# Nanobody designs against a ribbon-helix-helix antitoxin

The target is a ribbon-helix-helix domain protein from Eubacteriales, the antitoxin component of a toxin-antitoxin system.

Target sequence: MVKDAYDMFFKNISMQFHDDSLVNALVEDAEELAKYGEKRVALENFLENVLANEVTISKEAVTLAEKAFSDAPNDYDIEIINELKKTDVT

Starting nanobody and first template, numbered sequentially: QVQLVESGGGLVQAGGSLRLSCTASGYTYTFSLMAWYRQAPGKERELVAAITRRGRAVYADSVKGRFTISRDNTKNTVSLQMDSLKPEDTAVYYCNARYVNSARGLRIRFWGQGTQVTVSS

Structure prediction before any mutation:
């Protein structure tokens, strides 16, 4: 997983969703999963729940997530990114 | 109002197996994350395994290759298959489920009461 893009993704999320209790809860869950060395699963969990709760993240955030996954592409992550690209952005 | 009901704990000899199960009772949610934690006497509660909505699993290093987490979203059930058990796996195991809903503006974490797992040498 591309770690710089991962870090930039969550920085972008923090800037857009400052004091958003729903997004902050999803970030906390991602931080816990990443603590066990599974940053890829952490980002997958975050994005799955962004989609499930119809949270609109910026095009920049979607690009950063795609870059974060780019070192080891798999069909699962590609599908998540494609779903995000179909969502209207703020 | 939602209660997590755990089962499957008990006493087992080292090298044995147990399967923990946890089912949400009451109002049915699709949980964002389901997990098993454990706490041994004198230690802090630690994550054992977690499973995402779409079925991606994370494991603590100490249990990788021995434990398997799974979930059934239609029954709101999470299970932990524990194989090759060791005395250091002795702990109270807690089910955890997390719900996030933008329409209700709520983040809710549910905890089970815990089930004892004891592994004798």

All structures here are computed, and every statement about binding rests on a prediction for the interface rather than a measurement.

## Design 1: L33→T and R107→K

The binder's L33, in CDR1, rests against target D29. R107, in CDR3, lies on target A25 and forms a salt bridge with E28.

The modelled interface deteriorates, and the template stays. K107 keeps both arginine contacts, while T33 leaves D29 and hydrogen bonds to target N45. The smaller, more polar residue at 33 is the likelier cause, though neither replacement is tested alone.

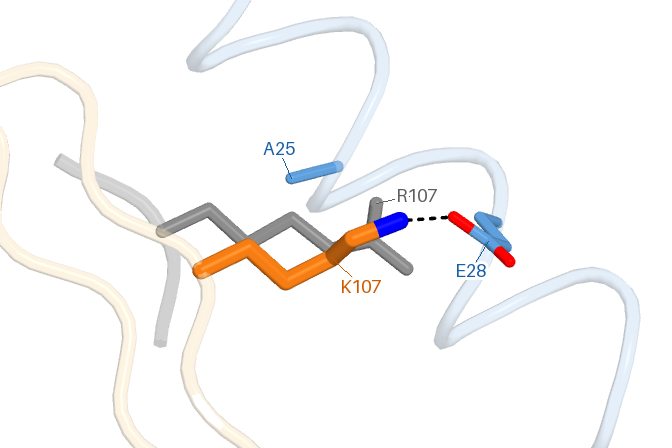
R107→K beside target A25 and E28, with the old side chain in gray, the new one in orange and target residues in blue. In every panel, a dashed line is a polar contact in that particular model; the description keeps to bonds found in a majority of the models.

## Design 2: R54→Y and Y59→E

In CDR2, R54 lies against target E48 and Y76 and pairs with E83. Y59 only grazes target Y36.

This design is predicted to bind worse and is dropped. Y54 still covers E48 and Y76 and adds a backbone hydrogen bond to E48, but the E83 salt bridge is gone. E59 finds no lasting partner. Removing a positive charge and adding a negative one probably suits this acidic target poorly.

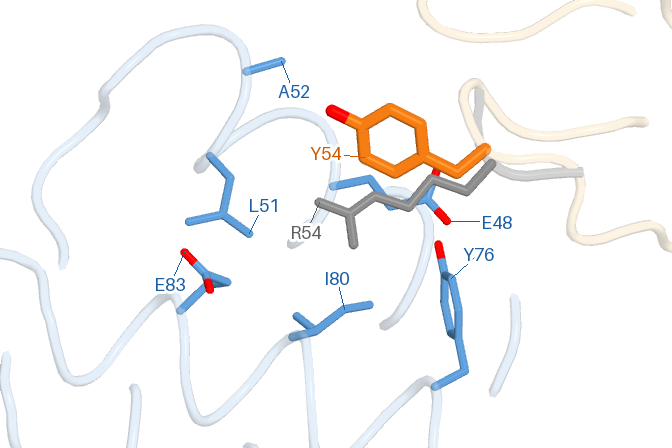
R54→Y with target E48, Y76 and E83.

## Design 3: R54→K and R98→K

R54 bridges to target E83, and R98 in CDR3 bridges to both D29 and E32.

The predicted effect is negative, so both arginines remain. K54 touches E48 and Y76 without pairing with E83, and K98 keeps only the bridge to E32. Charge alone seems insufficient: arginine reaches farther than lysine, and its broad tip can engage more than one carboxylate.

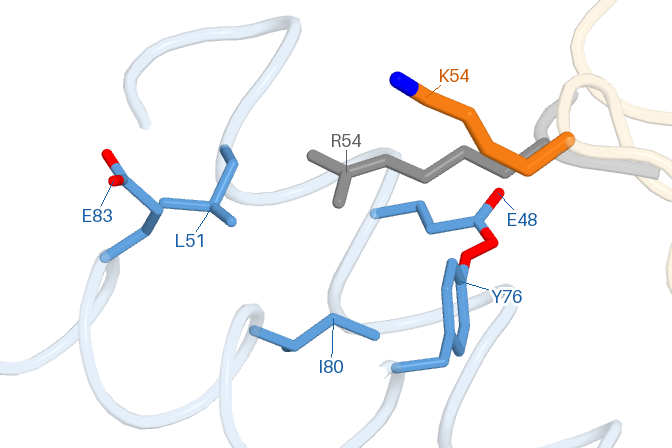
R54→K with target E48, Y76 and E83.

## Design 4: S102→Q and R107→I

CDR3's S102 touches target N53 and makes a backbone hydrogen bond to it. R107 contacts target A25 and E28.

Predicted binding is about the same, and the template is unchanged. Q102 hydrogen bonds to the N53 backbone, while I107 trades the E28 salt bridge for nonpolar contact with A25 and L26. Either that bridge matters little or the new contacts make up for it.

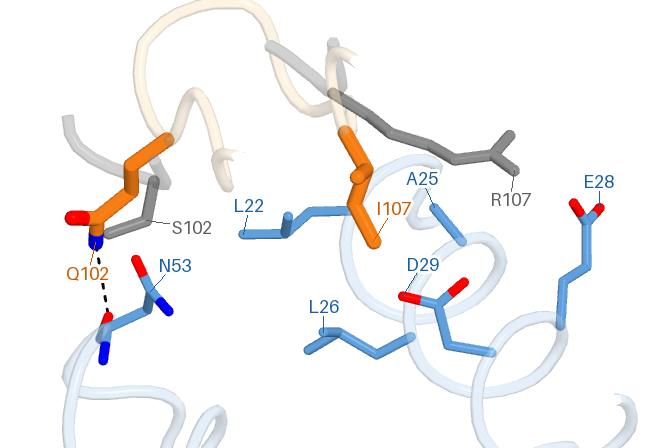
R107→I and S102→Q with target A25, L26, E28 and N53.

## Design 5: R53→I and N101→Y

R53 in CDR2 hydrogen bonds to target N49. N101 in CDR3 only brushes target L22 and N53.

The modelled interface deteriorates, and neither replacement is kept. I53 leans on target E48 but cannot supply the hydrogen bond. Y101 remains peripheral, and the binder's V100 loses touch with target L22. Either the lost polar bond or a disturbed CDR3 could account for the result.

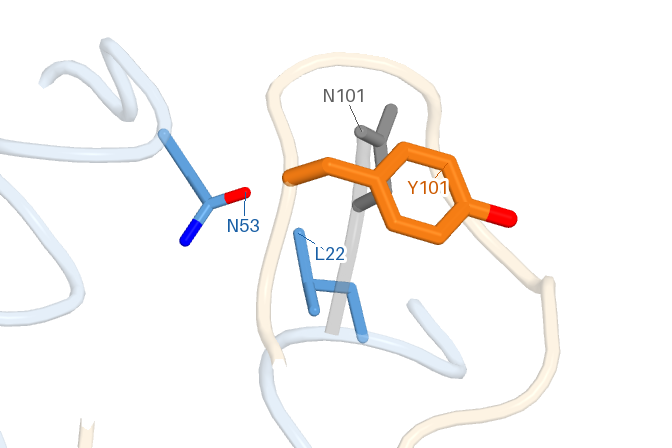
N101→Y near target L22 and N53.

## Design 6: V58→S and L106→D

V58 in CDR2 sits against target L33, E38 and V41. L106 in CDR3 has no consistent contact.

The predicted effect is positive, and this design becomes the template. S58 stays on V41 and hydrogen bonds to the E38 backbone, while D106 remains unengaged. The binder's T52 and R53 gain hydrogen bonds to target E48, and its S32 gains one to N49. A smaller residue at 58 may let CDR2 settle more favorably, although D106 could contribute indirectly.

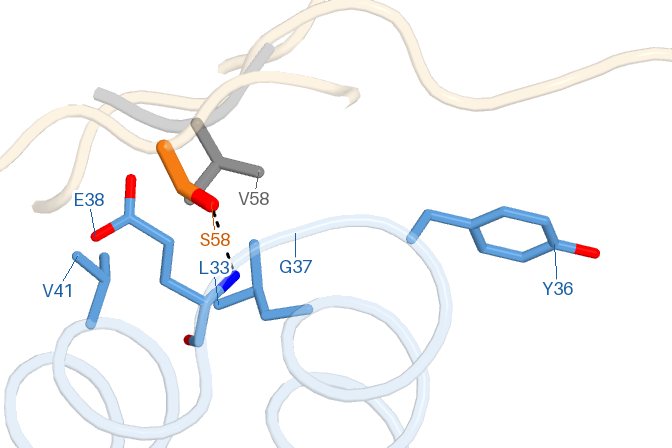
V58→S with target L33, E38 and V41.

## Design 7: R56→Y and R109→F

R56 in CDR2 touches target Y76 and forms a salt bridge with E44. R109 in CDR3 pairs with target D29 and E32.

The design is predicted to bind far worse and is discarded. The pose shifts, leaving Y56 against Y76 and I80 and F109 against E32. The binder's framework residue Y37 also loses its hydrogen bond to E32. Aromatic contact apparently cannot make up for salt bridges lost at two separate acidic patches.

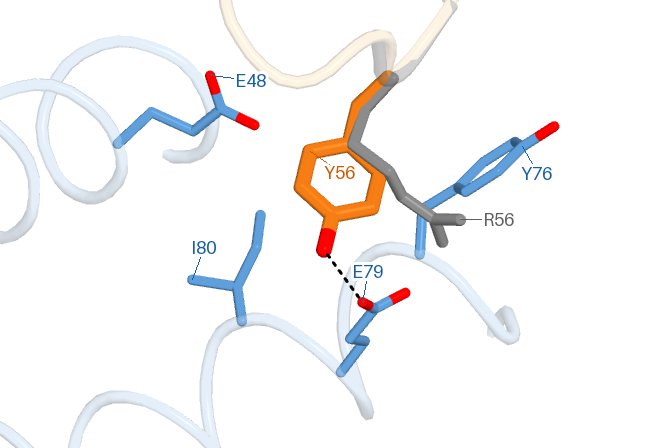
R56→Y with target E48, Y76 and I80, the old binder laid onto the new pose.

## Design 8: L33→F and R54→Y

In the present template, the binder's L33 touches the target's L33. R54 contacts target E48, Y76 and E83.

The modelled interface deteriorates, so the template stands. F33 spreads over target D29, L33 and N45, while Y54 holds E48 but loses Y76 and E83. As in design 2, the missing E83 bridge is a plausible cause, and the wider contact at 33 does not rescue the pair.

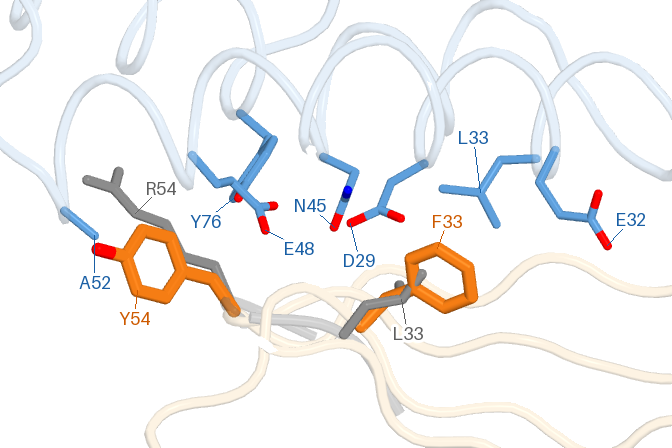
R54→Y and L33→F with target D29, L33, N45, E48 and Y76.

## Design 9: L33→Y and S58→D

The binder's L33 meets target L33, while S58 touches target V41 and bonds to the E38 backbone.

The predicted effect is strongly negative, and both replacements are dropped. Y33 contacts the same residues as F33 did. D58 keeps the backbone bond but places its carboxylate close to that of target E38. Repulsion there probably explains much of the decline, though the bulky tyrosine may add to it.

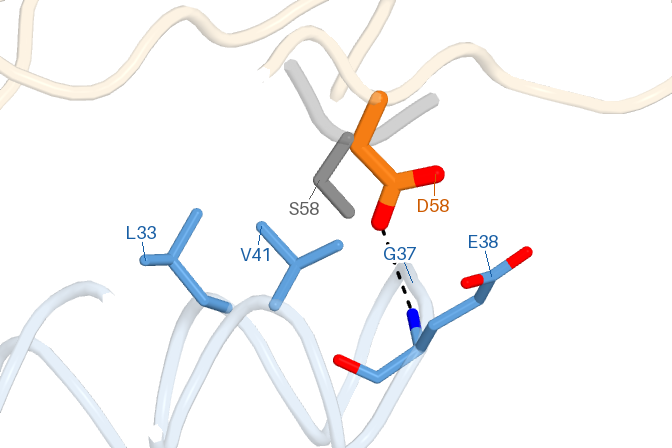
S58→D with target G37, E38 and V41.

## Design 10: R56→V and R109→P

R56 supplies the salt bridge to target E44, and R109 those to D29 and E32.

Predicted binding is far worse, and the template is retained. V56 touches only target V41, P109 has no stable contact, and the binder's T52 and R53 lose their hydrogen bonds to E48. Proline may also distort CDR3. The same arginines are removed in design 7, which suggests that at least one is important without showing which.

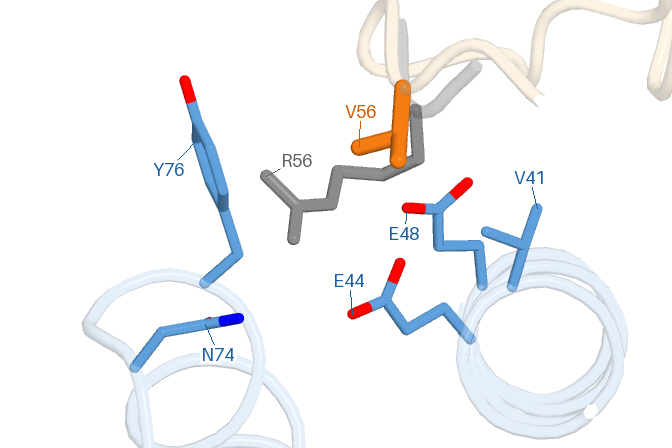
R56→V with target V41, E44 and Y76.

## Design 11: L33→W and R109→K

The binder's L33 lies against target L33, and R109 spans target D29 and E32.

This pair is predicted to bind worse and is not carried forward. W33 touches target D29 and L33, but the binder's R98 no longer rests against D29. K109 bridges only to E32. The large ring may crowd the patch, and lysine again engages fewer acids than arginine.

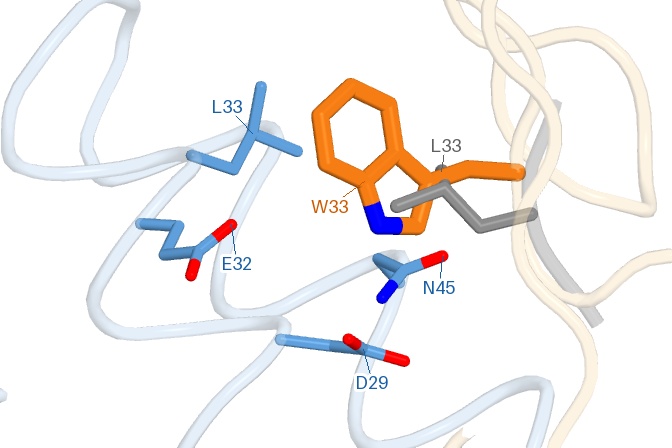
L33→W with target D29, E32, L33 and N45.

## Design 12: S58→A and N101→H

S58 contacts target V41 and the E38 backbone. N101 sits at the fringe, near target L22 and N53.

The modelled interface improves, making this the new template. A58 nestles against E38 and V41, and H101 merely skims L22. Backbone hydrogen bonds appear from the binder's L47 to target Y36 and from Y59 to E38. Small size at 58 therefore seems more useful than the serine hydroxyl, although the histidine's share is unknown.

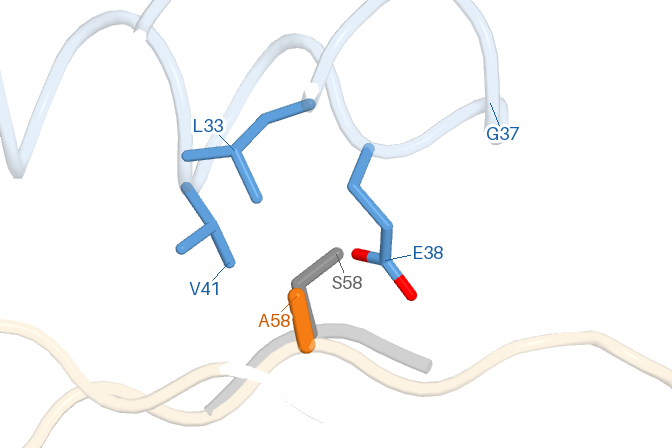
S58→A with target E38 and V41.

## Design 13: D106→S and R107→G

D106 now grazes target S21. R107 lies along target A25 and E28, with salt bridges to E28 and D29.

The design is predicted to bind better and takes over as the template. S106 makes a backbone hydrogen bond to S21, while G107 has only faint contacts. The binder's L33 gains contact with target L33 and N45, even as R109 loses both salt bridges and R98 loses its bridge to E32. Shedding an acid and gaining glycine's flexibility may let CDR3 fit the target helix better.

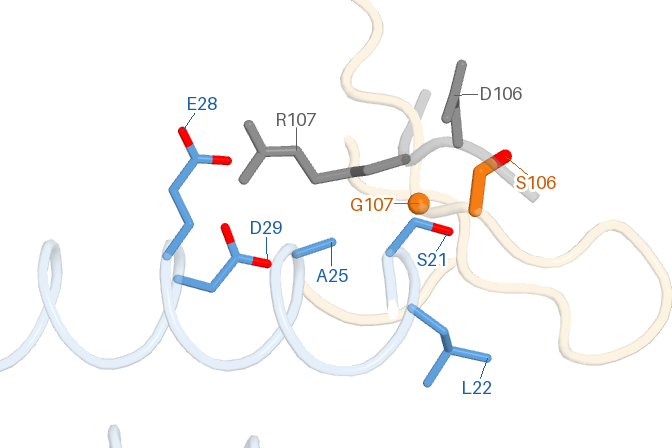
R107→G and D106→S with target S21, L22, A25, E28 and D29.

## Design 14: R98→E and S102→T

R98 now rests on target A25 and bridges to E28 and D29. S102 keeps its backbone bond to target N53.

The modelled interface deteriorates sharply, and the template is kept. T102 still hydrogen bonds to N53, but E98 loses both bridges and brings a negative charge close to D29. The charge reversal is probably the main cause.

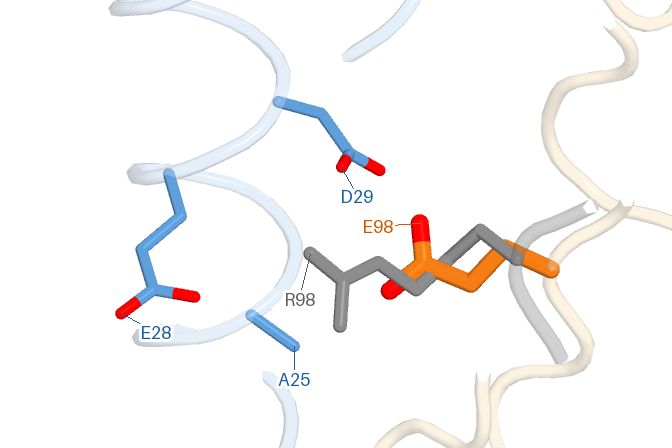
R98→E with target A25, E28 and D29.

## Design 15: R54→S and S102→D

R54 lies across target E48 and Y76 to reach E83, and S102 bonds to target N53.

The predicted effect is negative, so neither replacement stays. S54 hydrogen bonds to E48 and Y76 but is too short and lacks the charge to pair with E83. D102 leaves N53 for target L22, a poor partner for a carboxylate. Both changes could contribute.

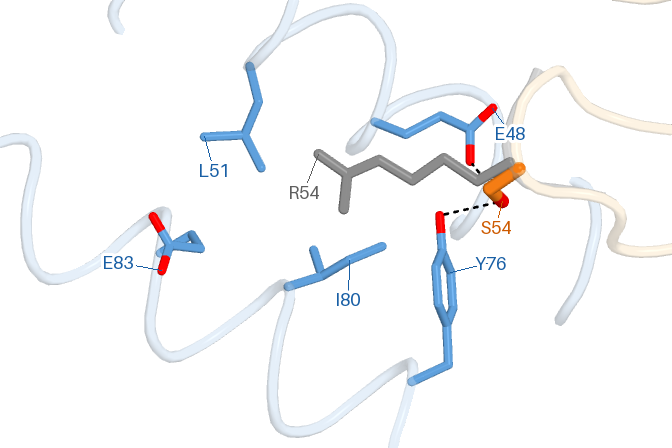
R54→S with target E48, Y76 and E83.

## Design 16: Y59→R and R109→L

Y59 makes a backbone hydrogen bond to target E38. R109 by now only skirts target E28 and D29.

The modelled interface is essentially unchanged in quality, and the template remains. R59 hardly meets E38, L109 makes no regular contact, and the binder's K64 loses its bridge to E38. R109 appears dispensable in this template, and an arginine placed near an acid does not necessarily pair with it.

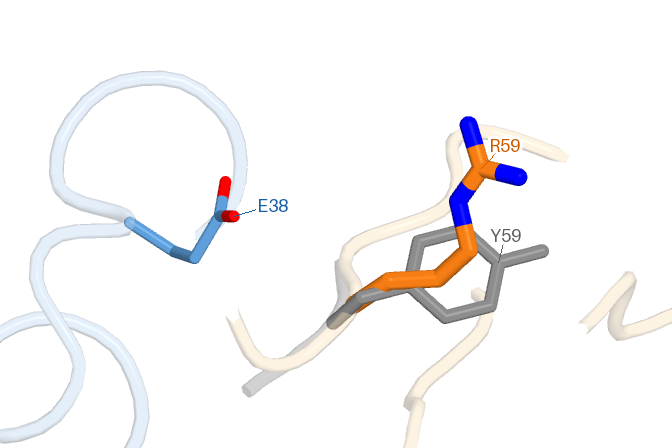
Y59→R near target E38.

## Design 17: G105→N and G107→T

In CDR3, G105 makes a backbone hydrogen bond to target S21. G107 lightly brushes target S21, L22 and A25.

The design is predicted to bind worse, and both glycines stay. N105 keeps the S21 bond and adds bonds to D20 and the L22 backbone, while T107 rests on A25. However, the binder's L33 loses its contacts with target D29, L33 and N45. The local gains may come at the cost of how the rest of the binder sits.

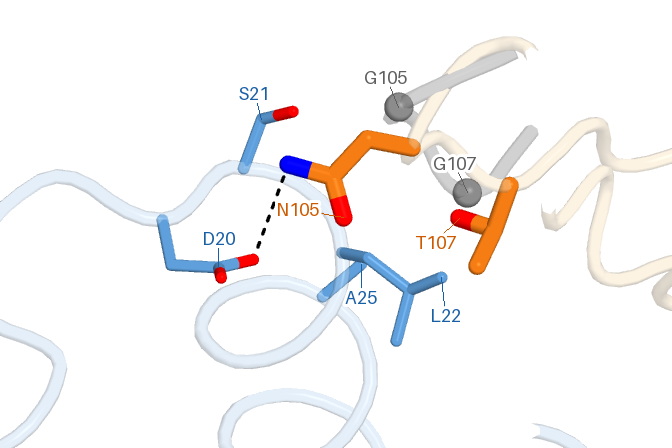
G105→N and G107→T with target D20, S21, L22 and A25.

## The best design

The best is design 13, which differs from the start by V58→A, N101→H, L106→S and R107→G. It is predicted to bind far better than the starting nanobody, and its interface is modelled with confidence.

Final sequence: QVQLVESGGGLVQAGGSLRLSCTASGYTYTFSLMAWYRQAPGKERELVAAITRRGRAAYADSVKGRFTISRDNTKNTVSLQMDSLKPEDTAVYYCNARYVHSARGSGIRFWGQGTQVTVSS

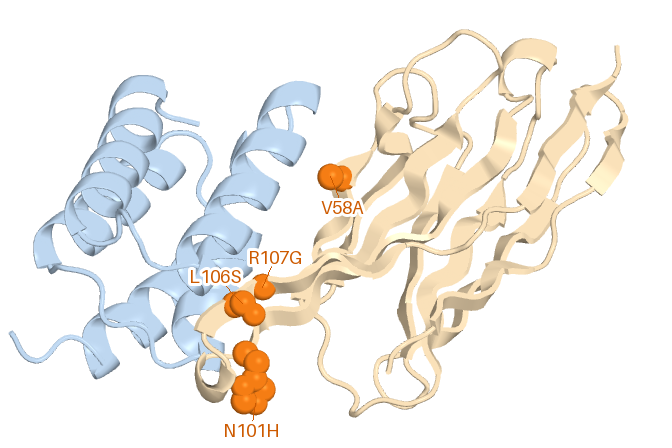
The final complex, with the target in pale blue, the binder in pale orange and side chains that differ from the start as orange spheres.

## What this target wants

The predictions favor arginines that reach the target's acids: R54 to E83, R56 to E44, and R98 to E28 and D29. Every design replacing one of these fares worse, even with lysine, though replacements always come in pairs. R107 and R109 can be spared in the later templates.

They also favor modest side chains elsewhere: alanine at 58 against target E38 and V41, leucine at 33 against target D29, L33 and N45, and a small, flexible G105, S106 and G107 stretch beside target S21. Further support comes from the binder's T52 and R53 bonding to target E48, S102 to N53, and V100 covering L22 and L26. From the framework, Y37, L47 and K64 meet target E32, Y36 and E38, respectively.

The models argue most strongly against acids at binder positions 58 and 98, and against removing R56 and R109 together. Aromatic residues at 33 or 54 appear only in poorer designs, and extra local contacts are no guarantee of better predicted binding.